Q: What is the starting design, and how does it sit on its target?

A: It is a 118-residue nanobody, and the target is a DUF1659 domain-containing protein from Philodulcilactobacillus myokoensis, possibly just one domain of it.

Target: MIKRQWNKTNVVYKMAGIKHPNGLKRSFNNVIAEVSDQQLATFGKILETLSDGDKFESATITDNTQVFDVNA

Starting nanobody: QVQLVQSGGGLVQAGGSLRLSCAASVRSYSIALMGWYRQAPGKQRELVADILSDYSTKYADSGKGRFTISRDNAKNTVYLQMNRLKPEDTAVYYCHAFSFSRDGGAAWGQGTQVTVSS

A model of the two together, with the target as the first chain:
Amino acid sequence: MIKRQWNKTNVVYKMAGIKHPNGLKRSFNNVIAEVSDQQLATFGKILETLSDGDKFESATITDNTQVFDVNA
Amino acid sequence: QVQLVQSGGGLVQAGGSLRLSCAASVRSYSIALMGWYRQAPGKQRELVADILSDYSTKYADSGKGRFTISRDNAKNTVYLQMNRLKPEDTAVYYCHAFSFSRDGGAAWGQGTQVTVSS
């Protein structure tokens, strides 16, 4: 039997602005599986509000999921 | 839906200290942002402090230097240490959180009264 197991999802935001012209990465680990685009956009705006002039450029999602044979 | 349960608060004389606590009901993931707002009678709700899961903080000017926000990511709990309290700090204090949950992320605590007597 082939089993798929989600282990973790991490999100890295890239922020940029006058204080960070080459970009600033901010990591948010252990988020839910299947995080939605709207959730990512909403939190990106929150980060802009908390920052001093930085703009949300991108969010990179990294999923760790294993596929293995439980009977092998 | 994430539920936030607050504790702490109460009546204190000016110059005194209080510590507020707020725990989230979720254990399977980290809460990306936790923080505190307050609302005095006849005023709009205002930010007091926010703390992100990477422990970066933002403080409103009204409490800067007197208030300290901290969090325990393993317990998904946020704390607000309030020192040198003034009568103008009297308000209902609300815990606030954003998480990447299926329910859209934003949650508020029930509120706790802080009263600072002169």

Numbering is sequential along each chain, with no antibody scheme. Structures and binding changes alike come from computed predictions, not measurements. The nanobody has no reliably predicted position on the target. It serves as the initial working design, the best so far, against which each trial is compared.

Q: Is binding enhanced by the nanobody swaps D50E+F98I+S101R+G104L?

A: No, predicted binding is diminished. CDR2 gets a longer acid, while CDR3 loses a ring and gains a positive charge and a leucine. Neither version settles on the target, so contacts offer no explanation.

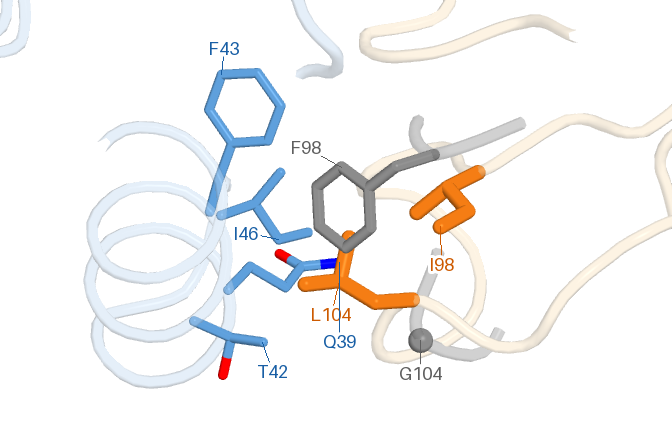
F98I and G104L are shown with target Q39, T42, F43 and I46, with old side chains gray, new ones orange and target residues blue. Only one of the repeated predictions is pictured each time, with dashes for its possible hydrogen bonds; the discussion ignores those that don't recur across predictions.

Q: Assume Y29W+F100N were introduced. Is binding predicted to drop?

A: Yes, it is predicted to drop. The CDR1 ring grows and a hydrophobic CDR3 side chain turns polar, but the placement remains too uncertain to blame either.

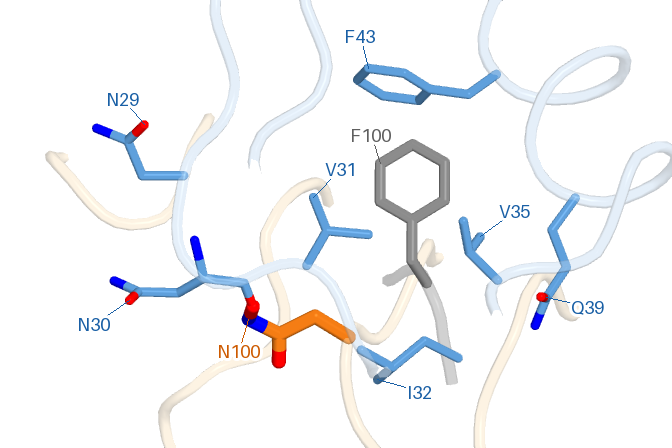
F100N is shown with target V31, I32, V35, Q39 and F43.

Q: Could Y29W+S53G+S99L+F100M cost the binder some grip?

A: Yes, the modelled grip loosens. CDR2 loses a hydroxyl, and CDR3 takes two flexible hydrophobic side chains, still without a dependable pose. Y29W recurs, but never alone, so its own effect is unknown.

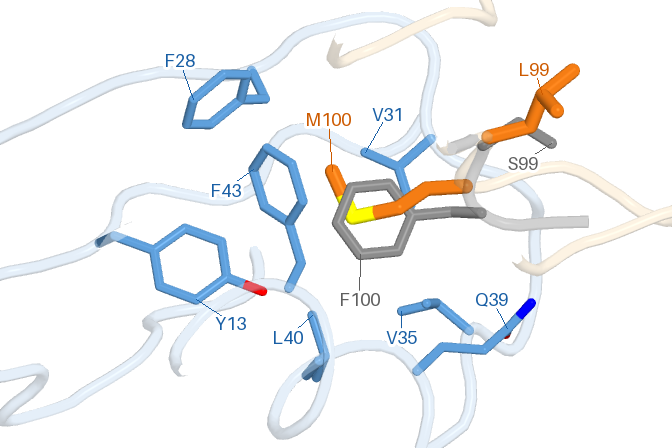
F100M and S99L are shown with target F28, V31, V35, L40 and F43.

Q: Explain what Y29R+S30A does to binding.

A: It leaves predicted binding about unchanged. CDR1 trades a ring for a positive charge and sheds a hydroxyl, and the nanobody still finds no definite site.

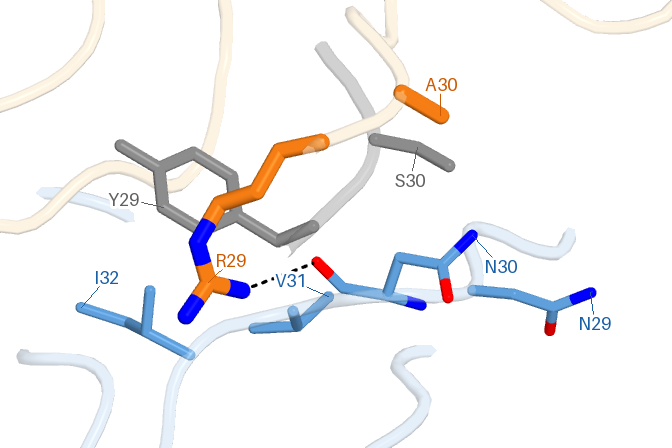
Y29R and S30A are shown with target N29, N30, V31 and I32.

Q: Does Y29E+F98L+S99T+S101N improve or worsen binding?

A: It worsens it in the prediction. Two aromatic rings give way to an acid and a leucine, and two serines grow. There are no trustworthy contacts to interpret.

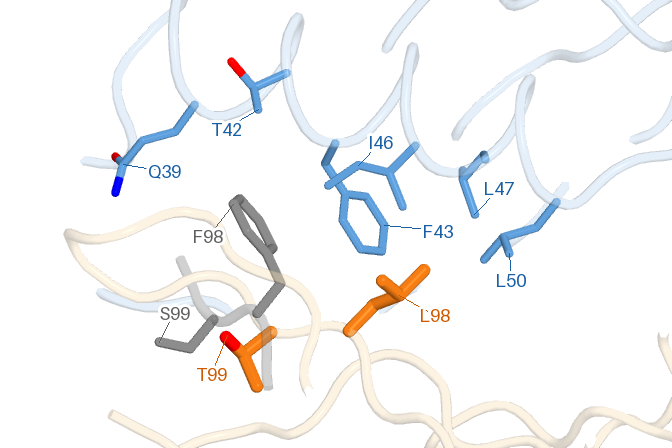
F98L and S99T are shown with target Q39, T42, F43 and I46.

Q: Would you keep S30T+L33H or drop it?

A: Predicted binding hardly shifts, so the working design stays. CDR1 gains a methyl group and a polar ring, but its position remains unresolved.

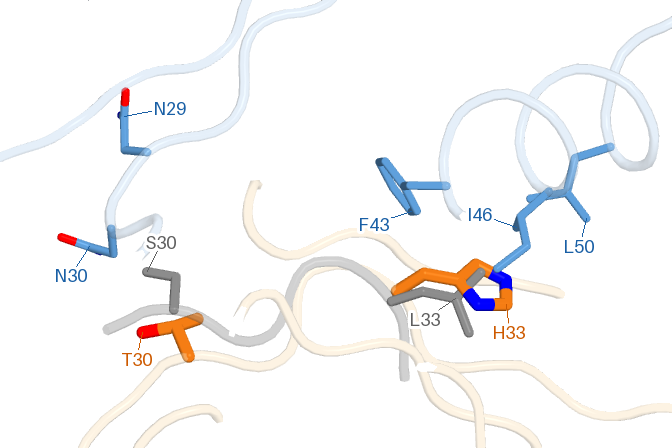
L33H and S30T are shown with target N30, F43, I46 and L50.

Q: Is binding enhanced by S30G+L52I+S53T+F100Y?

A: No, computed binding is diminished. CDR1 becomes more flexible, CDR2 gains branching near its backbone, and the ring at 100 gains a hydroxyl. Without a settled pose, the cause is unclear.

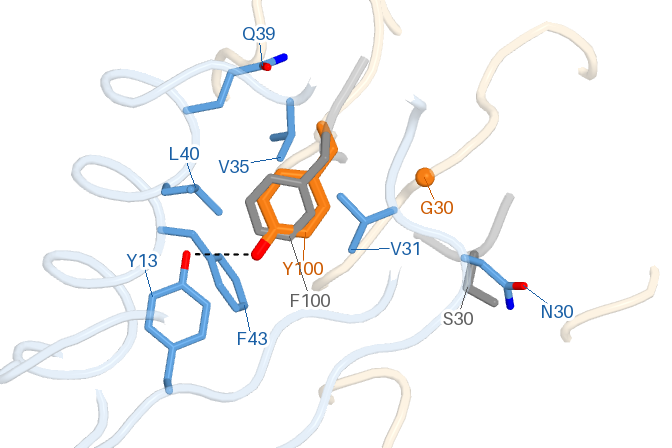
F100Y and S30G are shown with target N30, V31, V35 and F43.

Q: Assume Y55G+K58T were introduced. Is binding predicted to drop?

A: No, it is predicted to stay about level. Removing a ring and a positive charge from CDR2 leaves the placement uncertain, and the starting sequence remains the working design.

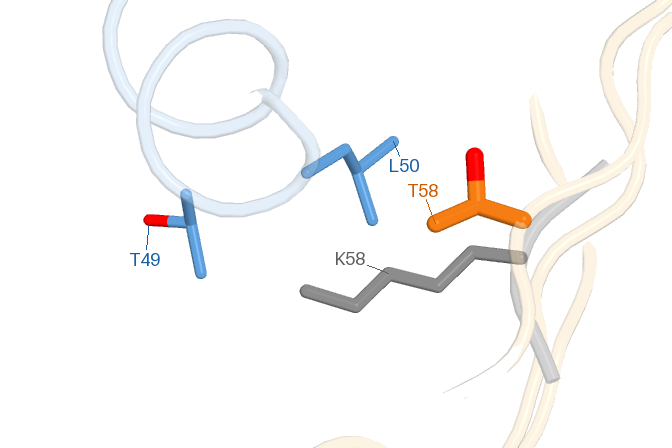
K58T is shown with target T49 and L50.

Q: Could A32P+F100L cost the binder some grip?

A: No, the modelled grip tightens greatly, and a confident pose appears. In CDR1, P32 rests against target F28 and F43. In CDR3, L100 nestles among target V31, V35, Q39, L40 and F43, and its backbone hydrogen-bonds to that of target S36.

The site is a largely hydrophobic surface where a strand and loop meet a helix. Proline may stiffen CDR1 while offering a nonpolar ring, and leucine may fit better than flat phenylalanine. The credit is shared, and both swaps enter the working design.

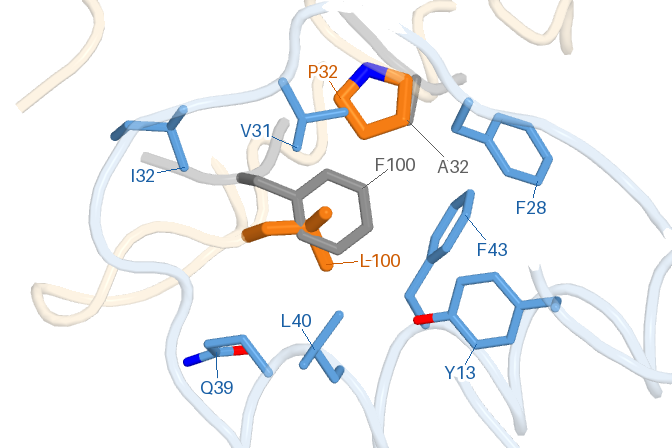
F100L and A32P are shown with target F28, V31, Q39, L40 and F43.

Q: Explain what S28R+Y29D+S30R+S99M does to binding.

A: It severely impairs predicted binding. Binder Y29 lies against target V31 and I32, whereas aspartate keeps only I32. Binder S30 shares a backbone hydrogen bond with target N30, which arginine loses, and R28 makes no lasting contact. M99 does reach target I32, but binder L100 and R102 lose their hydrogen bonds to the target backbone. Three new charges probably suit this partly hydrophobic edge poorly.

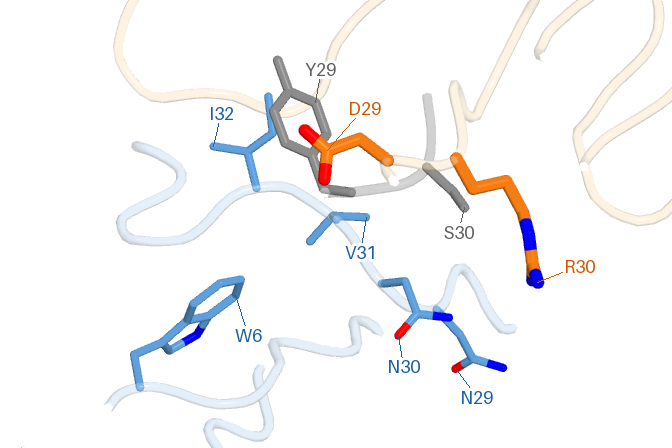
Y29D and S30R are shown with target W6, N30, V31 and I32.

Q: Does P32W+S101M improve or worsen binding?

A: It worsens the prediction sharply. W32 keeps proline's partners, target F28 and F43, and adds target V31 and a hydrogen bond to the backbone of target N29. M101 meets target N30, whereas serine only grazes target I32, S36 and Q39. However, binder Y29 leaves target V31 and I32, and binder S30 loses its backbone bond. The added bulk seems to displace CDR1, so new contacts come at the expense of existing ones.

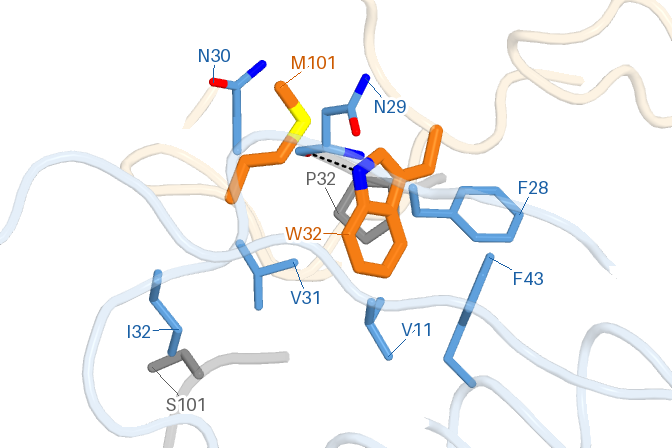
P32W and S101M are shown with target F28, N29, N30, V31 and F43.

Q: Would you keep Y29D+S56H+L100F+R102H or drop it?

A: Drop it; predicted binding suffers. D29 touches target N30 instead of V31 and I32. H56 leans on target R26 but lacks serine's hydrogen bond to it. F100 keeps leucine's hydrophobic neighbors yet loses the backbone bond to target S36, and H102 gives up arginine's bond to the backbone of target E34. The lost hydrogen bonds and CDR1 packing plausibly add up.

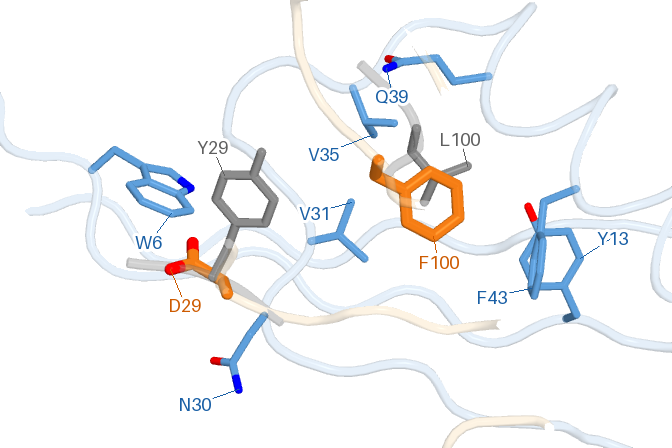
L100F and Y29D are shown with target N30, V31, V35, Q39 and F43.

Q: Is binding enhanced by Y29I+G105T?

A: No, predicted binding is greatly diminished. Isoleucine preserves tyrosine's contacts with target V31 and I32, while T105 loses glycine's faint touch on target Q39. Binder L33 gains target I46, but R102 loses its bond to target E34. These changes hardly explain so large a fall, though branched threonine may disturb the shape of CDR3.

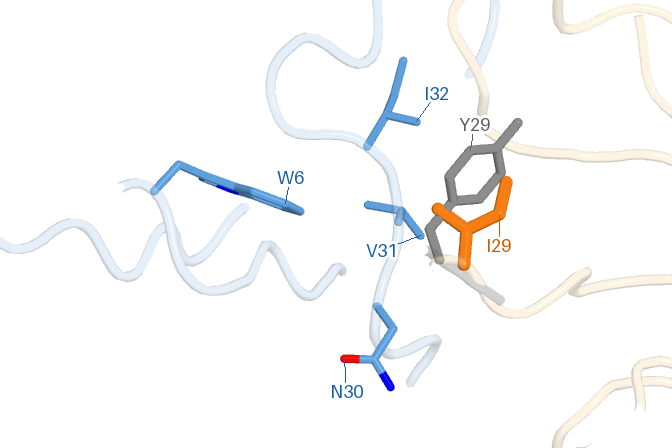
Y29I is shown with target W6, N30, V31 and I32.

Q: Assume S53A+F98L+L100P+R102P were introduced. Is binding predicted to drop?

A: Yes, it is predicted to drop steeply, and the pose is no longer reliable. Binder S53 only skims target F28, but the other swaps strike central contacts: F98 lies along target Q39, T42, F43 and I46, L100 occupies the hydrophobic patch, and R102 holds target E34 and S36. Proline restricts the backbone and cannot donate a backbone hydrogen bond, so two of them may well distort CDR3.

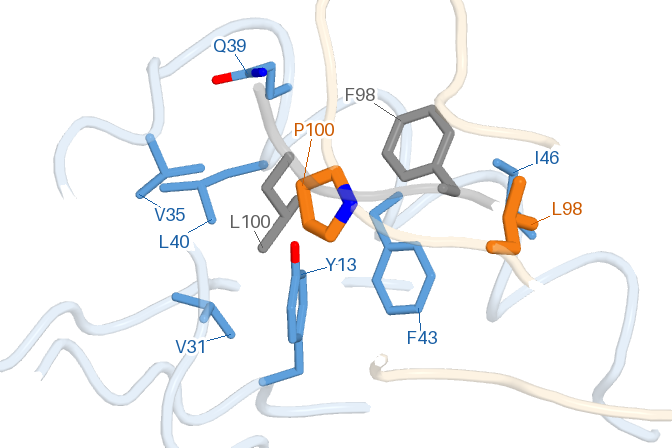
L100P and F98L are shown with target V31, V35, L40, F43 and I46.

Q: Could Y29F+P32A cost the binder some grip?

A: Yes, the modelled grip loosens greatly. F29 still covers target V31 and I32, but A32 keeps only target F43 and loses F28. Binder L52 also leaves target F43, L100 leaves Q39, and R102 loses its bond to E34. This fits a role for proline in seating the loops, although the missing tyrosine hydroxyl could contribute.

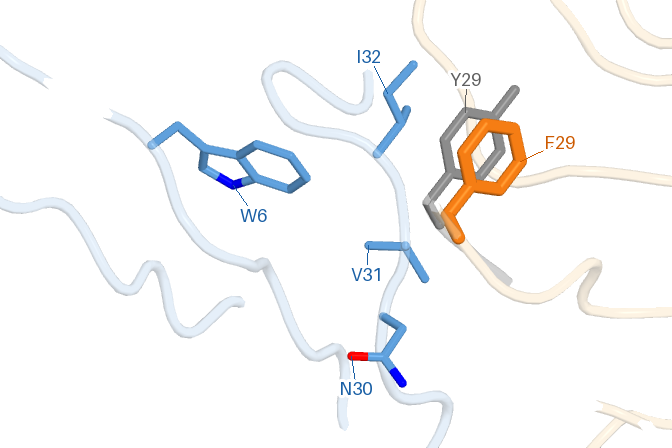
Y29F is shown with target W6, N30, V31 and I32.

Q: Explain what S99A+S101G does to binding.

A: It enhances predicted binding, and both swaps join the working design. Neither serine makes more than glancing contact. A99 just brushes target Q39, while the backbone of G101 now hydrogen-bonds to that residue.

Elsewhere, binder S28 gains a hydrogen bond to target N30, Y29 reaches target W6, and L33 meets target I46. In exchange, binder L52 leaves target F28, and L100 loses target L40 and its bond to S36. Smaller residues flanking L100 probably let the loops settle differently.

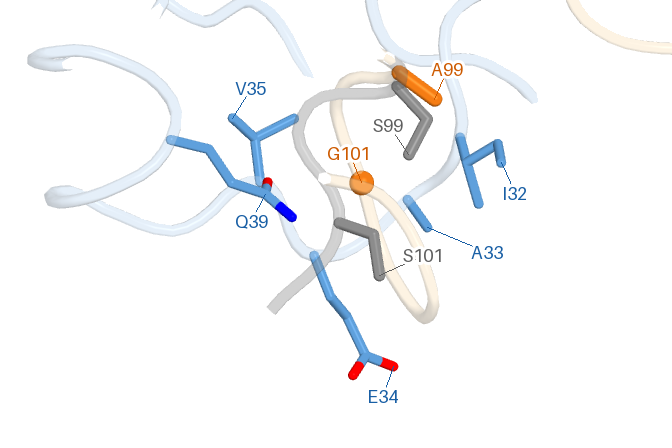
S101G and S99A are shown with target I32, E34, V35 and Q39.

Q: Does L33M+Y55G+S56F+D103G improve or worsen binding?

A: It improves the prediction, and all four swaps are carried forward. M33 keeps leucine's contact with target I46. F56 trades serine's hydrogen bond to target R26 for packing against target L50, and binder L52 moves off target L47 and regains F28. Positions 55 and 103 have no lasting contact before or after. Covering the helix's L50 with a ring is a plausible benefit, but no swap is isolated.

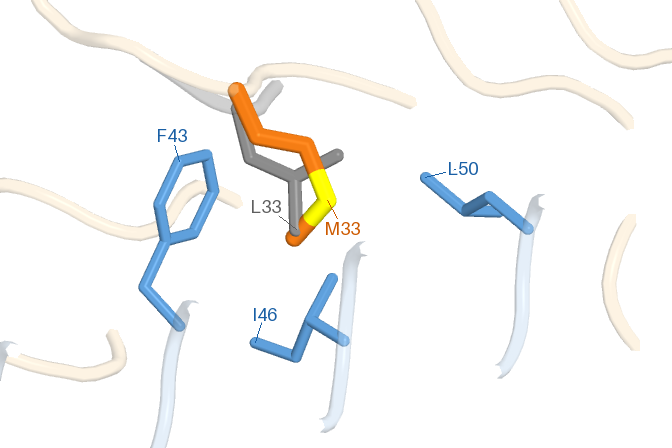
L33M is shown with target F43, I46 and L50.

Q: Would you keep S28I+S30T or drop it?

A: Predicted binding barely moves, so the working design stays. I28 loses serine's hydrogen bond to target N30, and T30 replaces its backbone bond with packing on target N30 and V31. Binder Y29 shifts from target W6, V31 and I32 to N30. CDR1 apparently has another, comparable way to lie here.

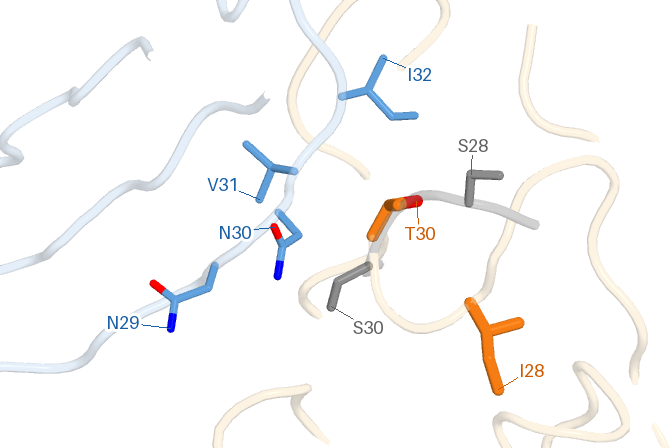
S30T and S28I are shown with target N29, N30, V31 and I32.

Q: Which design comes out best overall?

A: The one carrying A32P+L33M+Y55G+S56F+S99A+F100L+S101G+D103G. It has a confident interface and is predicted to bind far better than the start.

Final nanobody: QVQLVQSGGGLVQAGGSLRLSCAASVRSYSIPMMGWYRQAPGKQRELVADILSDGFTKYADSGKGRFTISRDNAKNTVYLQMNRLKPEDTAVYYCHAFALGRGGGAAWGQGTQVTVSS

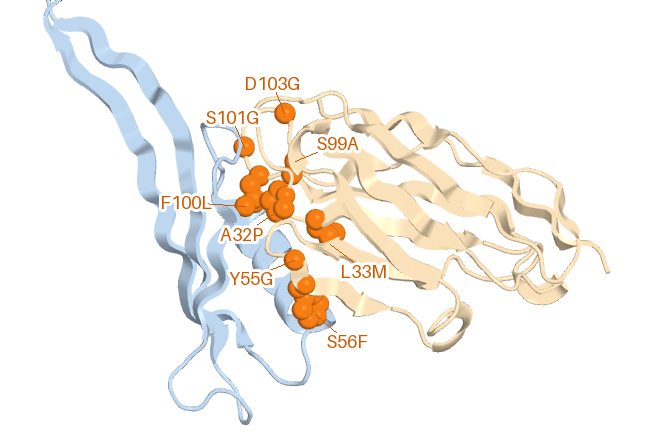
The whole final complex is shown with the target pale blue, the binder pale orange and side chains that differ from the start as orange spheres.

Q: What does this target want from a binder?

A: The predictions favor hydrophobic cover of its helix and the neighboring strand and loop. Binder P32 supplies a compact ring against target F28 and F43, and L100 an aliphatic side chain among target V11, V31, V35, Q39 and F43. Binder F98 lays an aromatic ring along the helix, M33 covers target I46, and L52 and F56 meet target L50. Tyrosine at binder 29 spans target W6, V31 and I32.

Polar contacts line the edges. Binder D54 and R102 form salt bridges with target R26 and E34, respectively. The backbones of binder S30, L100 and R102 pair with those of target N30, I32 and A33, and small residues at 99 and 101 appear to help CDR3 approach target Q39.

The predictions disfavor variants that crowd charges into CDR1, replace P32 with alanine or tryptophan, put prolines at 100 and 102, or combine Y29I with G105T. Every trial combines swaps, so these preferences are firmer for the combinations than for any single residue.